Researcher: The binder is meant to cover a mostly helical patch of a putative LAGLIDADG homing endonuclease from Chlorophyta, where nonpolar and charged side chains lie beside short loops.

The target sequence is: MLNLKEIEIAWIAGLFEGEAYFGLDTRSKKRYKVSSAPVAPFIKISMVDQDVIGKVAKLLNKSYFVPSRKIVTKKTVYTLHIGDRATLSYLFPRIFPHLGRRRQETAQKCMDALKVWEV

The starting 92-residue minibinder is: SRLSFARAGRIYRRMKRELRRMRGMEEARGYFKAALLLIAAGSRNRRLIRALLESAERAAERAVERAGGRPRRALRIARRYKRLVERLAERS

Co-folded model of the target and the binder:
């Protein structure tokens, strides 16, 4: 169960603002062809700084990985994907106040999607 | 005079370059990056941005201590960037 300090939340929020992608996975809508089907929110972050992404992964009790198809340079890229609703429901409300307006818009869409899953 | 994401990126890359020879500064750089990006995003939580910058300095101090205290240049650089980012936060 996550219980992050305020400073850790702010650190994560700043890194996510600069390095992360907030998205909605629509595969459930496409597969079932039902417009009302819930979309699955996720956070994806990729960076070359293994120690930084390792710290984020440790704080979130997650693992990062190296995508085999994404290594196109001499530098290794490390990826962390967050798709479980428990982690997302914890993180989004807490990082939200620290995000810029554009990121808040996408974060709000993800939080709205999470509310649909709660029903 | 709001800090742009482009300018925040330039400041971070310059700091990363200046600190690249010092082992163990990755944590400090992470705190600096977080602070810069929050300022660029328009965050008004000055208390939290200051706490990130304090954490960056503490991380830099730990890195220097682990290296035997010898790399005083790296700590001077980190403190210069702390003052720079503090001023950027005050202007936003």
């Amino acid at each position: 169960m996550l219980n992050l300090k305020e400073i850790e939340i702010a650190w994560i929020a700043g890194l996510f603002e600069g390095e992360a992608y907030f998205g909605l996975d629509t595969r459930s809508k496409k597969r079932y062809k039902v417009s009302s089907a819930p979309v699955a929110p996720f956070i994806k972050i990729s960076m070359v700084d293994q120690d930084v992404i390792g710290k984020v992964a440790k704080l979130l009790n997650k693992s990062y990985f190296v995508p085999s198809r994404k290594i196109v340079t001499k530098k290794t890229v490390y990826t962390l994907h967050i798709g479980d609703r428990a982690t997302l429901s914890y993180l989004f409300p807490r990082i939200f106040p620290h995000l810029g307006r554009r990121r808040q818009e996408t974060a709000q869409k993800c939080m709205d999607a999470l509310k649909v899953w709660e029903v | 005079s709001r800090l742009s994401f482009a300018r925040a990126g330039r400041i971070y890359r310059r700091m990363k370059r200046e600190l690249r020879r010092m082992r163990g500064m990755e944590e400090a750089r992470g705190y600096f990056k977080a602070a810069l990006l929050l300022i660029a995003a328009g965050s008004r939580n000055r208390r939290l941005i200051r706490a990130l910058l304090e954490s960056a300095e503490r991380a830099a101090e730990r890195a220097v201590e682990r290296a035997g205290g010898r790399p005083r240049r790296a700590l001077r650089i980190a403190r210069r960037y702390k003052r720079l980012v503090e001023r950027l936060a005050e202007r936003s």

What does L to A at binder position 48, in helix 3, do?

Modeller: Every structure and outcome here is computed, with no binding measured. The starting design, our first parent, has no reliable placement on the target, so L48 has no assignable contacts. The replacement is predicted to be harmful. The variant is also unplaced, leaving the cause unclear.

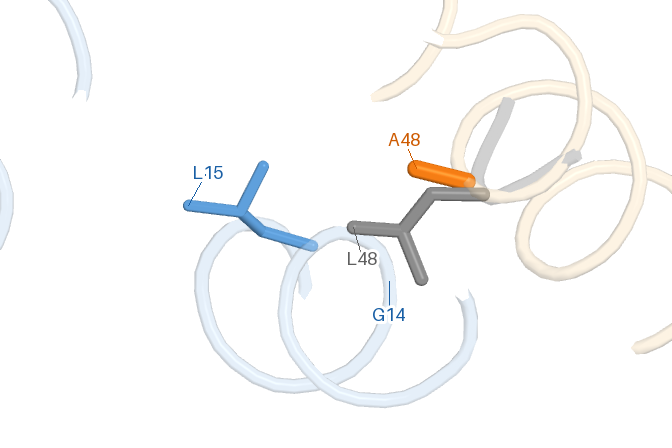
L to A at 48 near target G14 and L15, with the old binder overlaid on the new pose, the old side chain gray, the new orange and target residues blue. Only one of the repeated predictions is pictured each time, with dashes for its possible hydrogen bonds; a bond that most other predictions lack is treated as absent in the text.

Researcher: And F to M at position 5, in helix 1?

Modeller: F5 likewise has no known partner. The replacement is predicted to be harmless but no help, so the parent stays. M5 grazes target G100, apparently too lightly to matter.

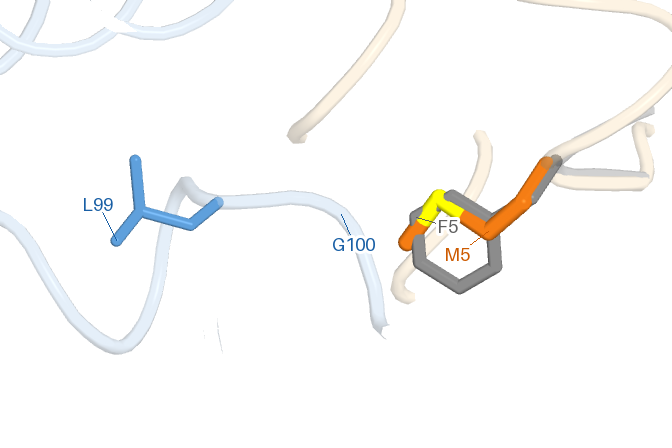
F to M at 5 near target L99 and G100, with the old binder overlaid.

Researcher: What about A to G at position 34, in helix 2?

Modeller: A34 has no defined contacts either. This variant comes out far ahead in the prediction and becomes the parent. G34 lightly touches target A10 and G14. Losing the methyl group probably lets the helices approach closely, outweighing glycine's usual cost to helix stability.

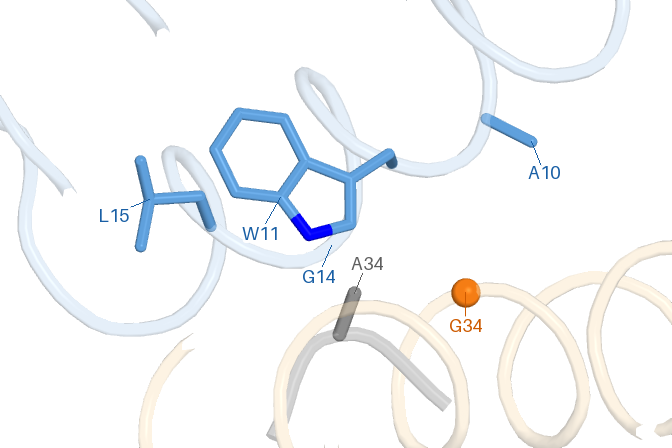
A to G at 34 with target A10, W11, G14 and L15.

Researcher: Suppose that residue changes again, G to E at position 34?

Modeller: Replacing the glycine beside target A10 and G14 is expected to hurt greatly. The binder loses its reliable placement. Glutamate presumably cannot fit where even alanine seems too large, so G34 stays.

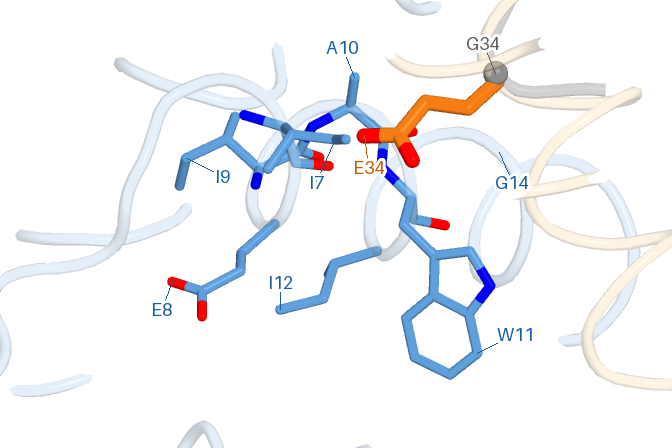
G to E at 34, overlaid on the earlier pose, near target I7, A10, W11 and G14.

Researcher: How does K to L at position 16, in helix 1, fare?

Modeller: K16 just reaches target E19. The variant is inferior by the score and is dropped. L16 holds no lasting contact, and binder R62 now lies near the like charge of target K55. Leucine probably forfeits an attraction to the acidic E19.

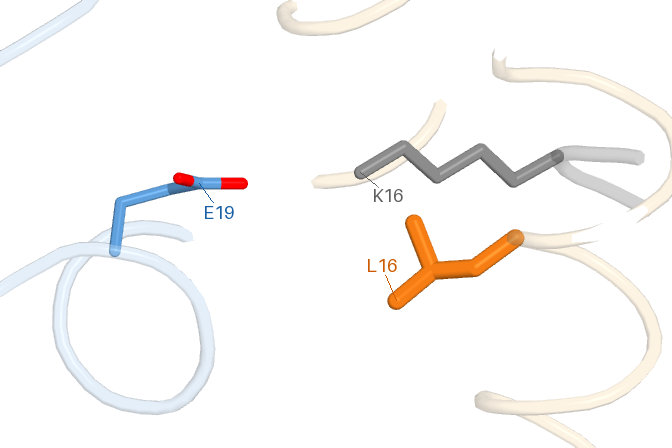
K to L at 16 with target E19.

Researcher: What happens with S to R at position 55, in helix 3?

Modeller: S55 brushes target I7. The variant is far more likely to bind, by the model, and is the new parent. R55 rests against I7, plausibly using its long hydrocarbon stem. Binder E26 gains hydrogen bonds to the backbone of target V48 and D49, and binder E27 meets target V52, while binder Y31 gives up target I7 and K55. The benefit may come partly from this wider adjustment.

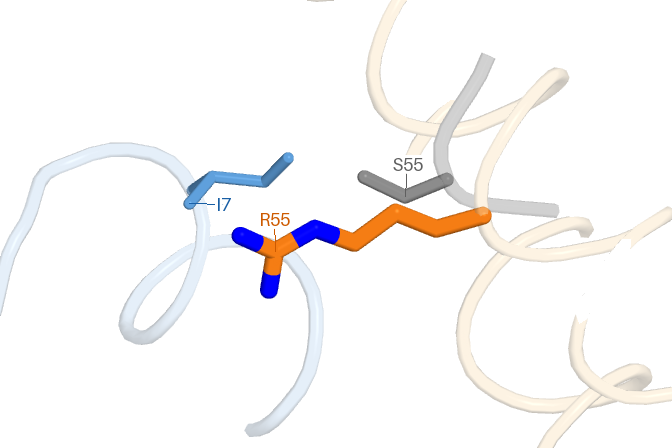
S to R at 55 with target I7.

Researcher: And R to K at position 62, along the same helix?

Modeller: R62 sits near target K55, positive beside positive. The variant comes out behind in the prediction, so arginine remains. K62 makes no persistent contact. Binder Y31 regains its hydrogen bond to target K55, but binder E26 and E27 lose contacts around target V48, D49 and V52. Those losses may outweigh any relief from repulsion.

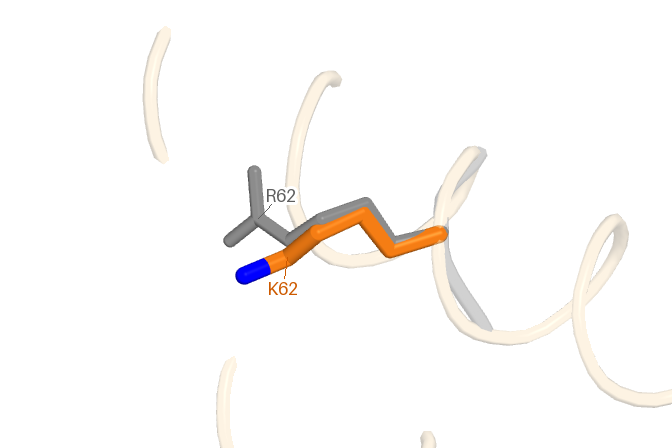
R to K at 62, with the old binder overlaid and no target residue close enough to draw.

Researcher: What does L to F at position 52, also in helix 3, do?

Modeller: L52 nestles against target I7 and A10. The replacement is predicted to be very harmful and is discarded. The model can no longer place the binder with confidence, suggesting that a rigid aromatic ring is too bulky here.

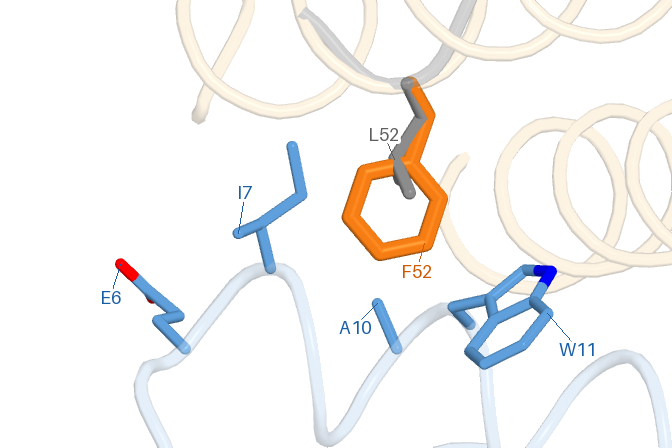
L to F at 52, overlaid on the earlier pose, near target E6, I7, A10 and W11.

Researcher: How about R to Q at position 66, further down that helix?

Modeller: R66 forms a salt bridge with target D51. The variant is far inferior by the score, and R66 stays. Q66 finds no stable partner and the binder shifts, losing the salt bridge from its K16 to target E19 and the hydrogen bonds from its E26 to the target backbone. The charge pair probably helps hold this orientation.

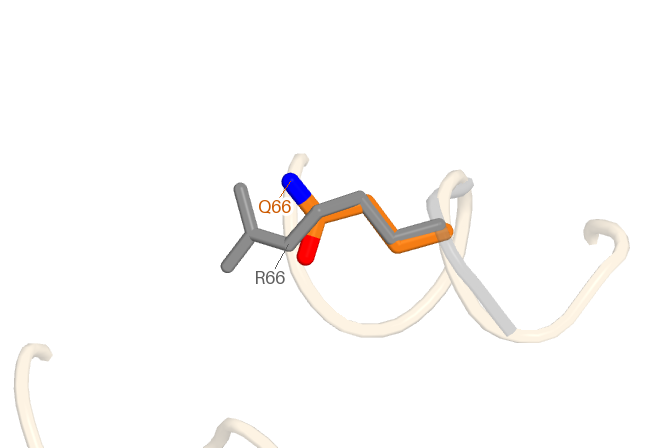
R to Q at 66, with the old binder overlaid and no target residue within drawing range.

Researcher: And E to S at position 26, in helix 2?

Modeller: E26 lies against target M47, D49 and V52 and hydrogen-bonds to the backbone of V48 and D49, though D49 shares its charge. The variant comes out level in the prediction, leaving the parent unchanged. S26 hydrogen-bonds to D49 and still touches V52. Binder Y31 gains a hydrogen bond to target K55, while binder E27 leaves V52. Less repulsion may offset the shorter reach.

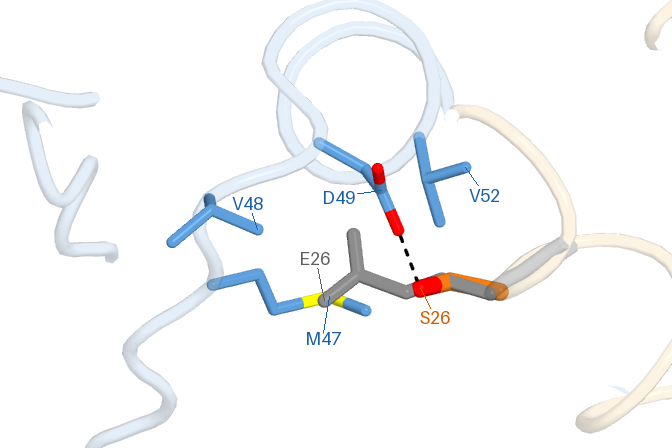
E to S at 26 with target M47, V48, D49 and V52.

Researcher: What about L to N at position 38, in the same helix?

Modeller: L38 leans on target H98. The variant is much less likely to bind, by the model, and is set aside. No dependable pose remains. The shorter, polar asparagine probably cannot reproduce leucine's fit against the histidine ring.

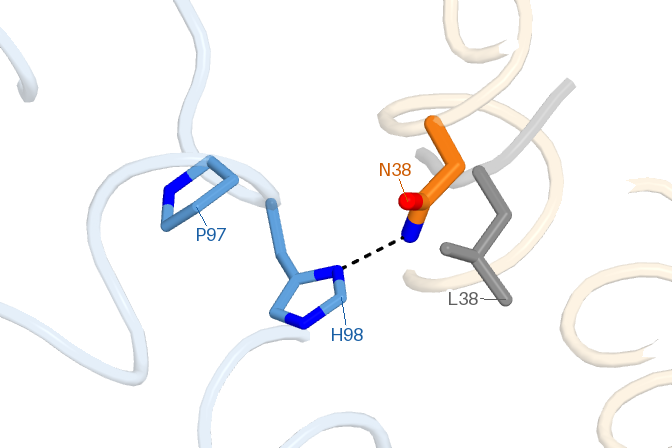
L to N at 38 with target P97 and H98.

Researcher: What follows from R to K at position 55?

Modeller: R55 covers target I7. The replacement is expected to hurt badly, so arginine is retained. The lysine still covers I7, and binder Y31 hydrogen-bonds to target K55, but binder E26 loses its bond to the backbone of target V48, and binder E27 loses target V52. Positive charge alone seems insufficient. Arginine's reach or flat tip may matter.

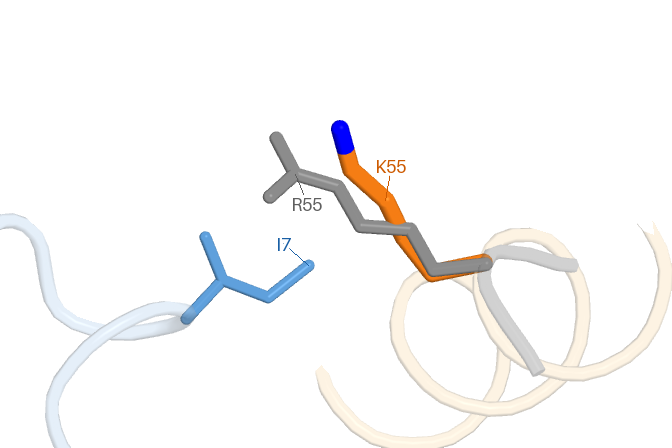
R to K at 55 with target I7.

Researcher: And L to I at position 38?

Modeller: The parent's leucine again starts against target H98. This variant falls far behind in the prediction and is not kept. The binder moves, putting I38 against target A10 and G14. New contacts appear, including binder F5 with target E17, but the salt bridge from binder K16 to target E19 disappears. Taken with asparagine, this suggests that leucine's shape matters as well as its nonpolar character.

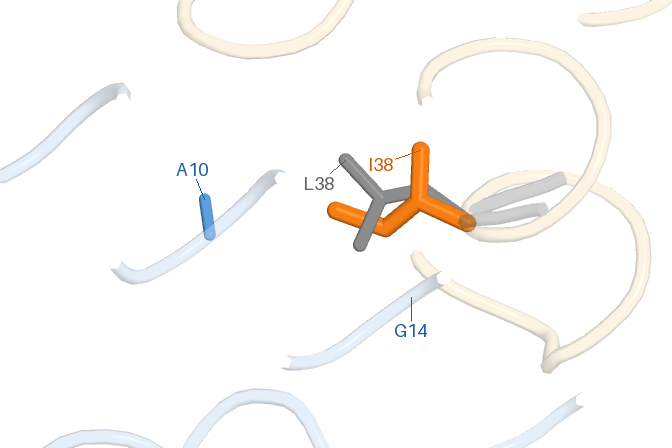
L to I at 38 near target A10 and G14, with the old binder overlaid.

Researcher: What does P to A at position 71, in helix 4, do?

Modeller: P71 has no regular contact with the target. The replacement is predicted to be helpful, and the variant becomes the parent. A71 makes none either, yet binder R29 and K33 gain salt bridges to target E19 and E17, respectively. The effect looks indirect, perhaps because alanine suits the helix better than proline.

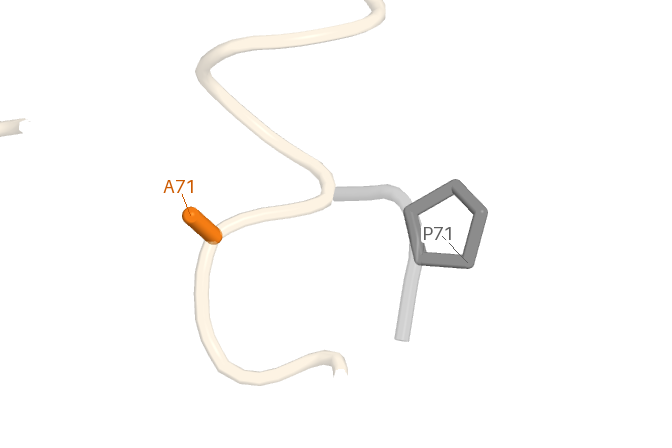
P to A at 71, with the old binder overlaid and no target residue near enough to show.

Researcher: How does A to L at position 51, in helix 3, compare?

Modeller: A51 skims target I7. The variant is about equal by the score, so alanine stays. L51 presses more fully on I7, but neighbouring binder side chains already cover it, which may explain the lack of gain.

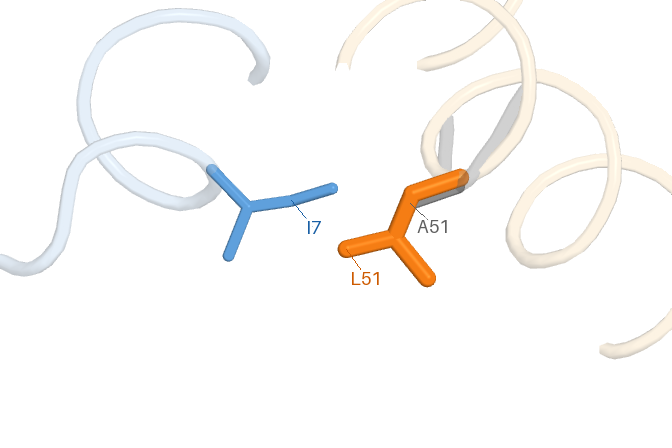
A to L at 51 with target I7.

Researcher: And R to I at position 55?

Modeller: R55 still lies against target I7. The variant is less likely to bind, by the model, and the parent stands. I55 also contacts I7, but the binder adopts another pose. As with lysine, touching I7 is apparently not enough to preserve the arrangement arginine supports.

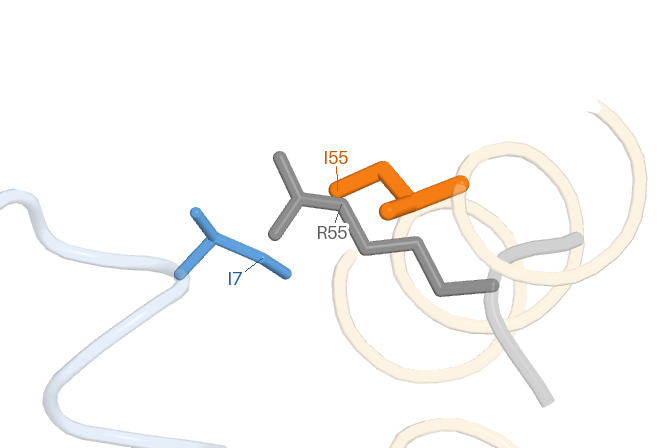
R to I at 55 with target I7.

Researcher: Which design is best overall, and what does this target want?

Modeller: The best carries A to G at position 34, S to R at position 55 and P to A at position 71. It is far superior to the start by the score, with a confidently predicted interface.

Its sequence is: SRLSFARAGRIYRRMKRELRRMRGMEEARGYFKGALLLIAAGSRNRRLIRALLERAERAAERAVERAGGRARRALRIARRYKRLVERLAERS

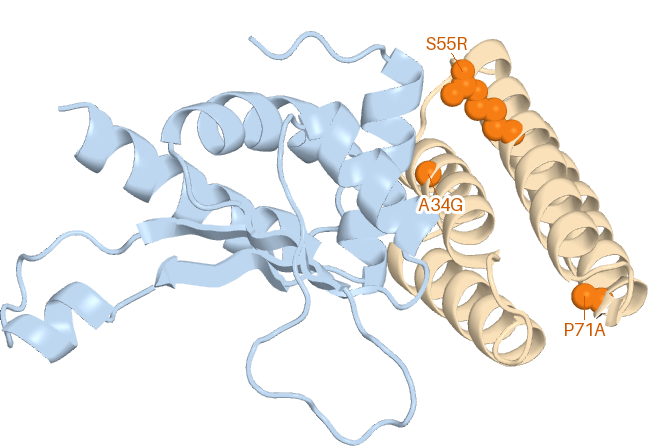
The final complex, with the target pale blue, the binder pale orange and side chains differing from the start as orange spheres.

The predictions favor a close helical fit, with binder G34 leaving room for target A10 and G14. Around it they favor leucines: binder L48 and L52 against target I7, and L38 against target H98. Binder Y31 covers target W11, though that contact is untested alone.

They also favor positive side chains facing the target's acids: binder K16 and R29 at E19, K33 at E17, and R66, which pairs with D51 in an earlier parent. Arginine is preferred at binder positions 55 and 62, and alanine over proline at 71. Position 26 accepts glutamate or serine, and 51 alanine or leucine.

By these predictions, avoid a side chain at 34, an aromatic ring at 52, loss of charge at 16 or 66, and seemingly conservative replacements such as isoleucine at 38 or lysine at 55.